Fitting a nanobody to a Burkholderiales thioredoxin

How does a protein grip a surface that is both acidic and oily? This site on a thioredoxin from Burkholderiales sets aspartates and glutamates beside loops bearing tryptophan, proline and phenylalanine. A binder has to cover those rings while compensating any charged group it takes out of water. All structures and binding effects described here, however reasonable, are computed rather than measured.

Target sequence: MAPLLVACLCAQWCGICRDWRAGFDALAAQLPPNVAVRWAWIDVEDCADALGDFEPPNFPVLAVQRGGDLLYCAPLPQQPALWLRVLTELARVDGAAARQLAQQAAKAGLPDLRSLI

Starting nanobody sequence: QVQLQESGGGLVQPGGSLRLSCAASGFRVRLFAISWVRQAPGEGREWVSSIIGDEADTYYADSVKGRFTIARDNVKNTLYLLMDSLKSDDTAVYYCARSRFGKEFTSWGQGTQVTVSS

Here is the predicted structure of the unmutated complex.
């Protein structure tokens, strides 16, 4: 059972991103203790070569991966309750539902998150 | 692989105009701070203009304000520098450069020569 790798992708030039950082960092204390998560803040300006043509429509972007499987990649409004709800649901997902999420998430064109941290 | 390729330089008379282009590949110009930087013979590099962020915020060196315009085409992944009212002091090699917001430049093009001479 690999832990979730939970990343916020953002850019330093984005004011919403700068304002969100503290809320993102506080999420760990708000998840149930039985959910194993590795947290990462990824500044897209720091990993340009790895990101290539990845271009989200806005920030912040939530990306969630288990092992080598990207399960979620989309902009998400900077609301702690919303992020916690999405993460709690992703922590439960397995089997066919996980494969369906991975197929949809792959369309974002994001490389393996482990290569970005 | 990250590449920046400048074009559009040339010889122009004082008071004339030029449009420089910077074609980018290997990254999306919308996500980065992209700048024009110039270097006159025997001089250090001088920052000219930058464009940053989704709202395309623009910044100019005092020496070019009101004469130069930076623009970005996110679909073509290309930057432009529209130079009007050119002066002999504008003679330089012009480089397109990518940086992290507020940090040193990390990627450069090969440059394009602009010569303002009567």
């Amino acid at each position: 059972m690999a832990p979730l790798l939970v990343a916020c992708l953002c850019a330093q030039w984005c004011g919403i991103c700068r304002d969100w950082r503290a809320g993102f960092d506080a999420l760990a204390a708000q998840l149930p203790p039985n959910v194993a998560v590795r947290w990462a803040w990824i500044d897209v300006e720091d990993c340009a070569d790895a990101l290539g043509d990845f271009e989200p429509p806005n920030f912040p972007v939530l990306a969630v991966q288990r092992g080598g499987d990207l399960l979620y990649c989309a902009p998400l409004p900077q609301q702690p309750a919303l992020w916690l709800r999405v993460l709690t649901e992703l922590a439960r997902v397995d089997g066919a539902a996980a494969r369906q999420l991975a197929q949809q998430a792959a369309k974002a064109g994001l490389p393996d998150l482990r290569s970005l941290i | 692989q990250v590449q920046l390729q400048e074009s559009g330089g040339g010889l122009v008379q004082p008071g004339g105009s030029l449009r420089l282009s910077c074609a980018a590949s290997g990254f999306r110009v919308r996500l980065f701070a992209i700048s024009w930087v110039r270097q006159a013979p025997g001089e250090g590099r001088e920052w000219v203009s930058s464009i940053i962020g989704d709202e395309a915020d623009t910044y100019y060196a005092d020496s070019v304000k009101g004469r130069f315009t930076i623009a970005r085409d996110n679909v073509k992944n290309t930057l432009y520098l529209l130079m009007d009212s050119l002066k002999s002091d504008d003679t330089a090699v012009y480089y397109c450069a990518r940086s992290r917001f507020g940090k040193e430049f990390t990627s450069w093009g090969q440059g394009t020569q602009v010569t303002v001479s009567s």

Numbering runs sequentially along each chain and follows no antibody scheme. Each round makes one or two swaps in the binding loops (CDR1 to CDR3) of the working design, the best so far, and is judged against it.

Round 1. What does R30L do in CDR1? Result: It is predicted to weaken binding. Binder Arg30 forms a salt bridge with target Glu55 and a hydrogen bond to the backbone of target Pro56. A leucine side chain can do neither, which may be why the variant cannot be placed reliably on the target.

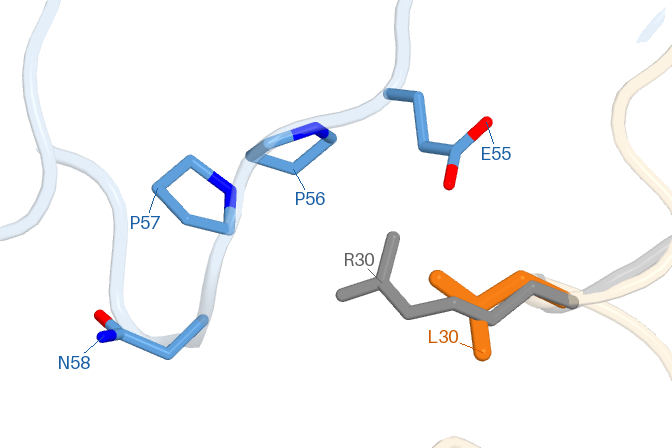
The R30L swap, with the old side chain gray, the new one orange, and target Glu55, Pro56, Pro57 and Asn58 blue. Each close-up shows one of several predicted models, with close polar atoms joined by dashes; only those that persist from model to model count as bonds in the text.

Round 2. How does R100N fare in CDR3? Result: The variant is expected to be a weaker binder. Binder Arg100 rests against target Glu45 and Asp46, pairing its charge with the latter. Asparagine probably lacks the reach and charge for this acidic helix, and the variant's position is uncertain.

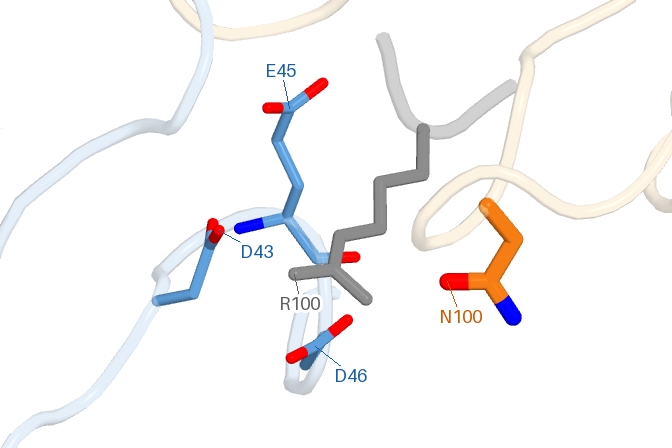
R100N laid onto the earlier design's pose, with target Asp43, Glu45 and Asp46.

Round 3. What happens when G26E and L31H enter CDR1 together? Result: The modelled interface deteriorates, leaving no dependable arrangement. Binder Gly26 grazes target Ala48 and Gly52, while binder Leu31 lies against target Glu55 and Phe59 and hydrogen-bonds through its backbone to Trp13. Either added negative charge or a more polar replacement for leucine could be responsible.

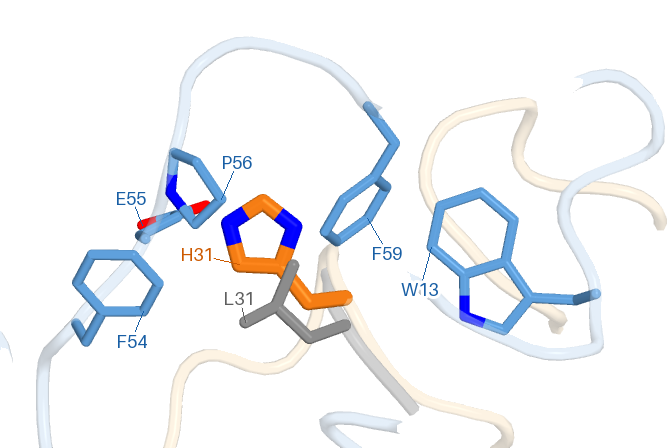
L31H overlaid on the earlier pose, with target Trp13, Glu55 and Phe59.

Round 4. What comes of I34M in CDR1? Result: Predicted binding stays about the same. Neither isoleucine nor methionine keeps a lasting contact with the target, so this exchange of hydrophobic side chains seems to matter little. Ile34 stays.

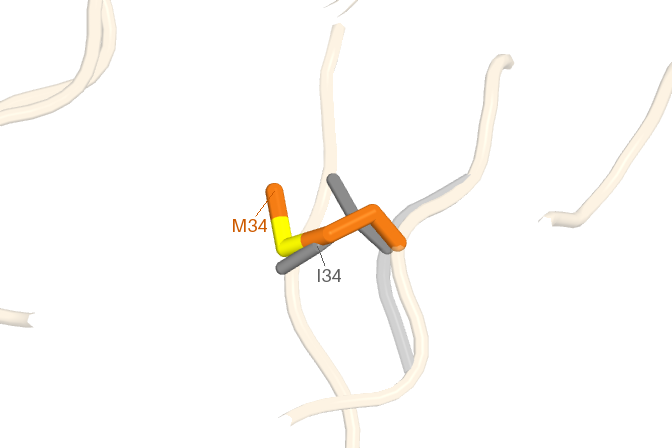
The I34M swap, with no target residue near enough to draw.

Round 5. How does CDR2 respond to I52T? Result: The swap is predicted to weaken binding. Binder Ile52 sits against target Trp13. Threonine is also branched, but it is smaller and polar, so it probably covers that ring less well. The variant has no clear binding position.

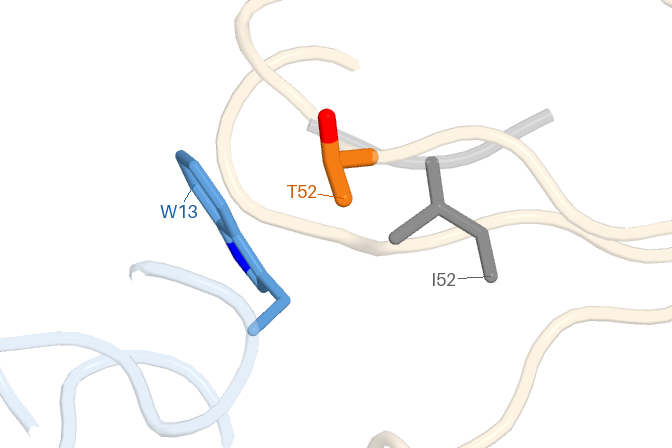
I52T beside target Trp13.

Round 6. What is the effect of A33R in CDR1? Result: A weaker binder is expected. Binder Ala33 only brushes target Glu45, and the arginine variant finds no convincing placement. Although opposite charges attract, there may be too little room here for so long a side chain.

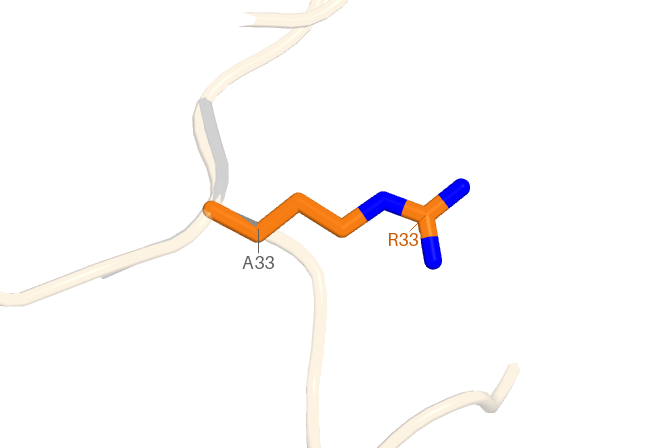
A33R laid onto the earlier pose, with no target residue close enough to draw.

Round 7. What if R28Y accompanies A33R in CDR1? Result: The modelled interface deteriorates, and its geometry becomes uncertain. Binder Arg28 lies along target Asp53 and Glu55, making a salt bridge to Glu55 that tyrosine cannot form. Because A33R is unfavorable alone, the tyrosine's own effect is unknown.

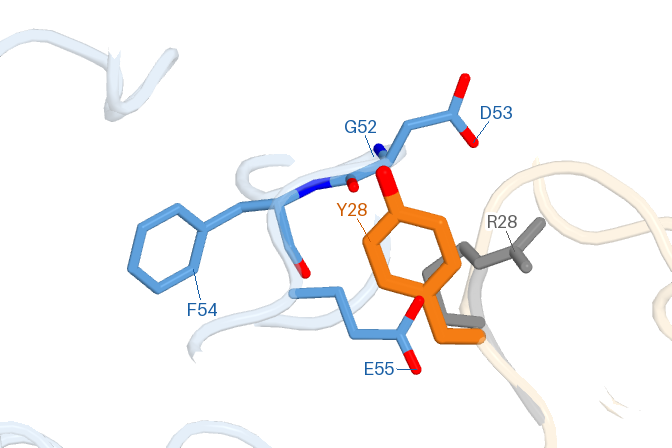
R28Y superimposed on the earlier pose, with target Gly52, Asp53, Phe54 and Glu55.

Round 8. Where does G53V in CDR2 lead? Result: It is predicted to weaken binding. Binder Gly53 makes glancing contact with target Trp13. Valine may crowd that ring or restrict a backbone turn that glycine allows, but there is no trustworthy model of the complex to tell which.

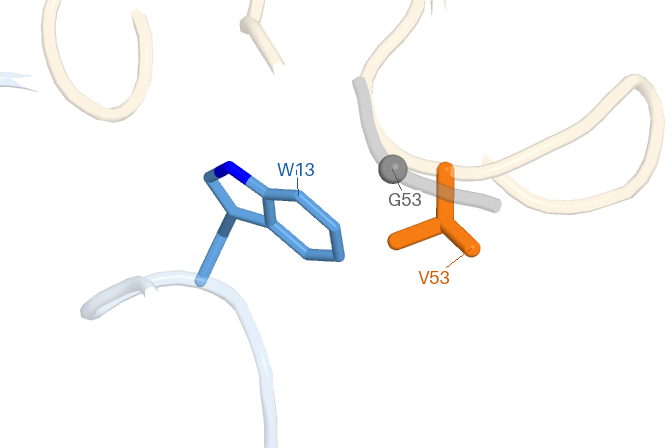
G53V next to target Trp13.

Round 9. How does F32W play out in CDR1? Result: This variant is expected to be a weaker binder. Binder Phe32 nestles against Glu45 and Ala48 on the target helix. Tryptophan keeps the aromatic character yet yields no reliable placement, suggesting that its larger ring fits poorly.

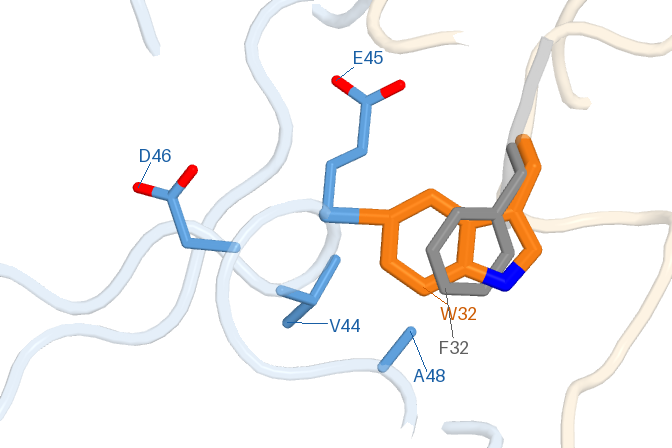
F32W with target Val44, Glu45, Asp46 and Ala48.

Round 10. What does D54F do in CDR2? Result: The modelled interface improves greatly, and this variant replaces the start as the working design. Binder Asp54 leans only on target Trp13, whereas phenylalanine also reaches Pro57, Asn58 and Phe59. The likely benefit is covering a ring-rich patch while removing a negative charge near an acidic surface. Elsewhere, binder Val2 meets target Asp49 and binder Phe32 meets target Val44, while binder Leu31 leaves target Phe59.

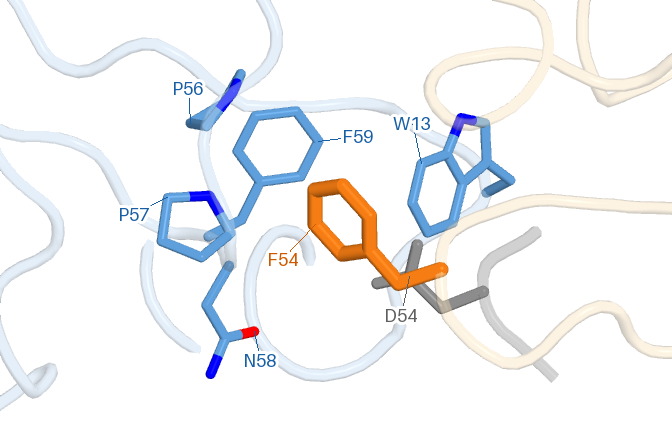
D54F among target Trp13, Pro56, Pro57, Asn58 and Phe59.

Round 11. What follows from F54L in CDR2 together with R98N in CDR3? Result: The pair is predicted to weaken binding. Binder Leu54 keeps target Trp13, Asn58 and Phe59 but loses Pro57, and binder Asn98 gives up the arginine's salt bridge to target Asp49. Either loss could matter. New contacts from binder Val2 to target Ala48 and Asp49, and from binder Leu31 to target Phe59, apparently do not compensate.

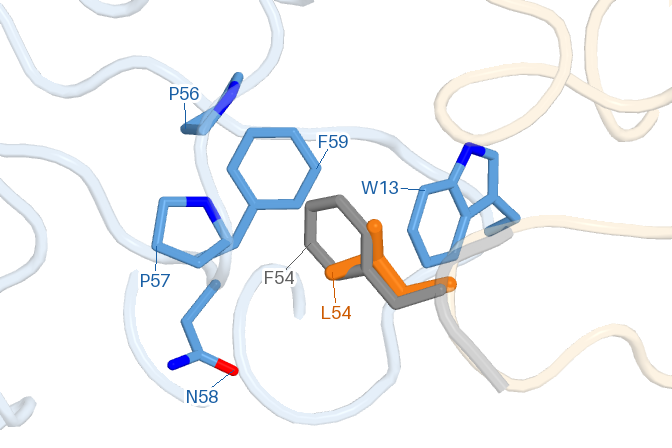
F54L with target Trp13, Pro57, Asn58 and Phe59.

Round 12. How does F101K fare in CDR3? Result: The variant is expected to be a stronger binder and becomes the working design. Binder Phe101 rests on target Gln12 and Trp13, with a backbone hydrogen bond to Glu45, while lysine merely skims Glu45. These contacts do not explain the gain, though longer-range attraction to the acidic surface might.

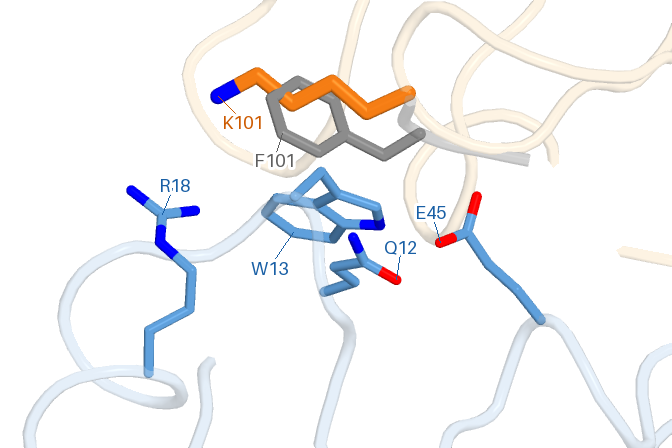
F101K near target Gln12, Trp13, Arg18 and Glu45.

Round 13. What does F54L do by itself in CDR2? Result: The modelled interface deteriorates, so binder Phe54 stays. Leucine again touches target Trp13, Asn58 and Phe59 and misses Pro57. Binder Arg30 gains a salt bridge to target Glu55, but the broader coverage of the flat aromatic ring appears to be worth more.

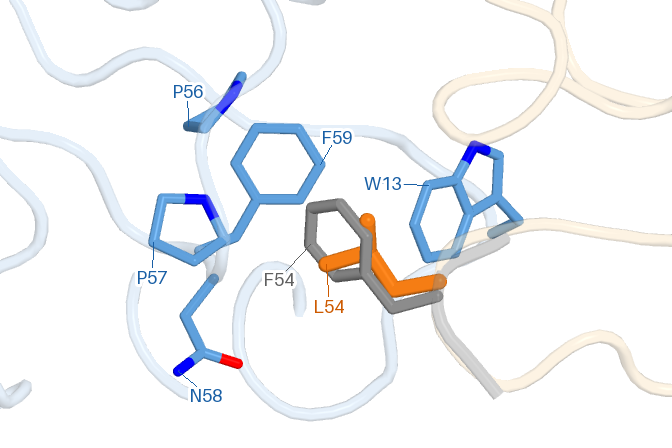
F54L facing target Trp13, Pro56, Pro57, Asn58 and Phe59.

Round 14. What comes of K101P in CDR3? Result: It is predicted to weaken binding, and Lys101 is retained. Proline loses the lysine's light touch on target Glu45, although binder Arg100 gains a salt bridge to target Asp43. Removing a positive charge or constraining the backbone could account for the decline.

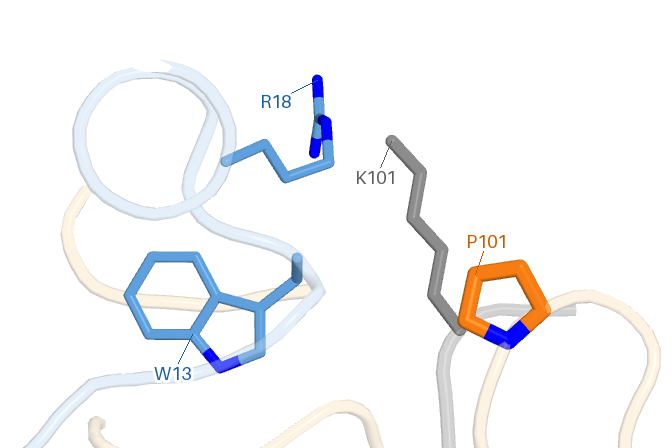
K101P with target Trp13 and Arg18.

Round 15. What happens when A33G in CDR1 joins F105Y in CDR3? Result: Together they are predicted to strengthen binding, and both enter the working design. Binder Ala33 brushes target Trp13 and Glu45, and glycine brushes only Glu45. Neither ring at binder position 105 steadily touches the target. Binder Lys101 now settles against target Asp43 in a salt bridge, so the loops may have adjusted, but neither swap can be credited alone.

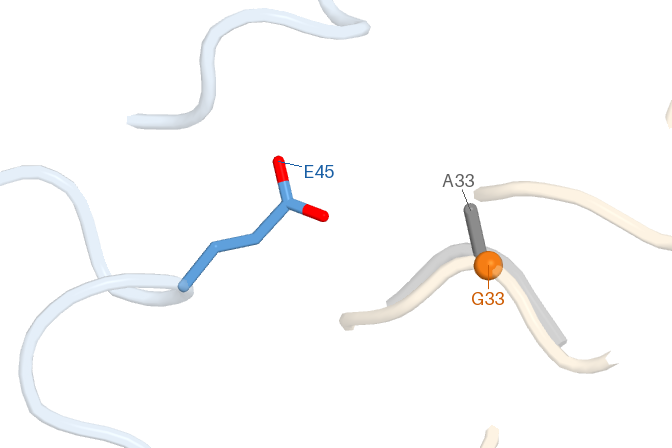
A33G beside target Glu45.

Round 16. What is the effect of R28Q in CDR1? Result: A far weaker binder is expected, so Arg28 stays. Like arginine, glutamine lies against target Asp53 and Glu55, and it adds a hydrogen bond to Asp53. The salt bridge to Glu55 is gone, however, suggesting that a neutral polar group cannot stand in for the charge.

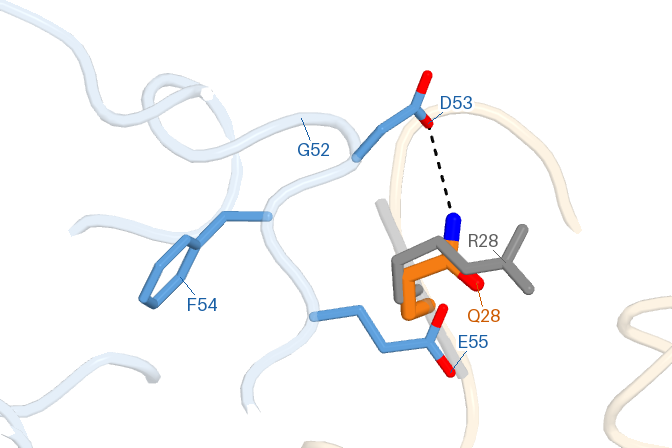
R28Q with target Gly52, Asp53, Phe54 and Glu55.

The best design overall comes from round 15 and carries A33G, D54F, F101K and F105Y. Its interface is modelled with confidence, and it is expected to be a far stronger binder than the start.

Final nanobody sequence: QVQLQESGGGLVQPGGSLRLSCAASGFRVRLFGISWVRQAPGEGREWVSSIIGFEADTYYADSVKGRFTIARDNVKNTLYLLMDSLKSDDTAVYYCARSRKGKEYTSWGQGTQVTVSS

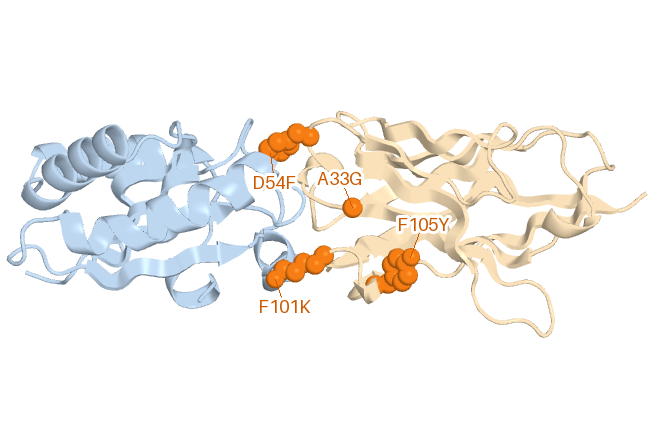
The whole final complex, with the target pale blue, the binder pale orange, and side chains that differ from the start as orange spheres.

Against this target, the predictions favor long, positively charged side chains facing the acids. Binder Arg28 pairs with target Glu55, binder Arg98 with target Asp49, binder Arg100 with target Asp46, and binder Lys101 with target Asp43 and Asp46. Binder Arg30 adds hydrogen bonds to the target backbone at Pro56 and Pro57.

They also favor closely fitted hydrophobic groups. Binder Phe54 covers the patch around target Trp13 and Pro57 better than leucine or aspartate, with binder Ile52 alongside. Binder Leu31 rests on target Phe54 and Pro56, and binder Phe32 fits against the target helix. Small residues appear to suit binder positions 33 and 53. The changes to avoid, by these predictions, are neutralizing the interface's positive charges, adding bulk at binder positions 32, 33 or 53, and making positions 52 or 54 smaller or more polar.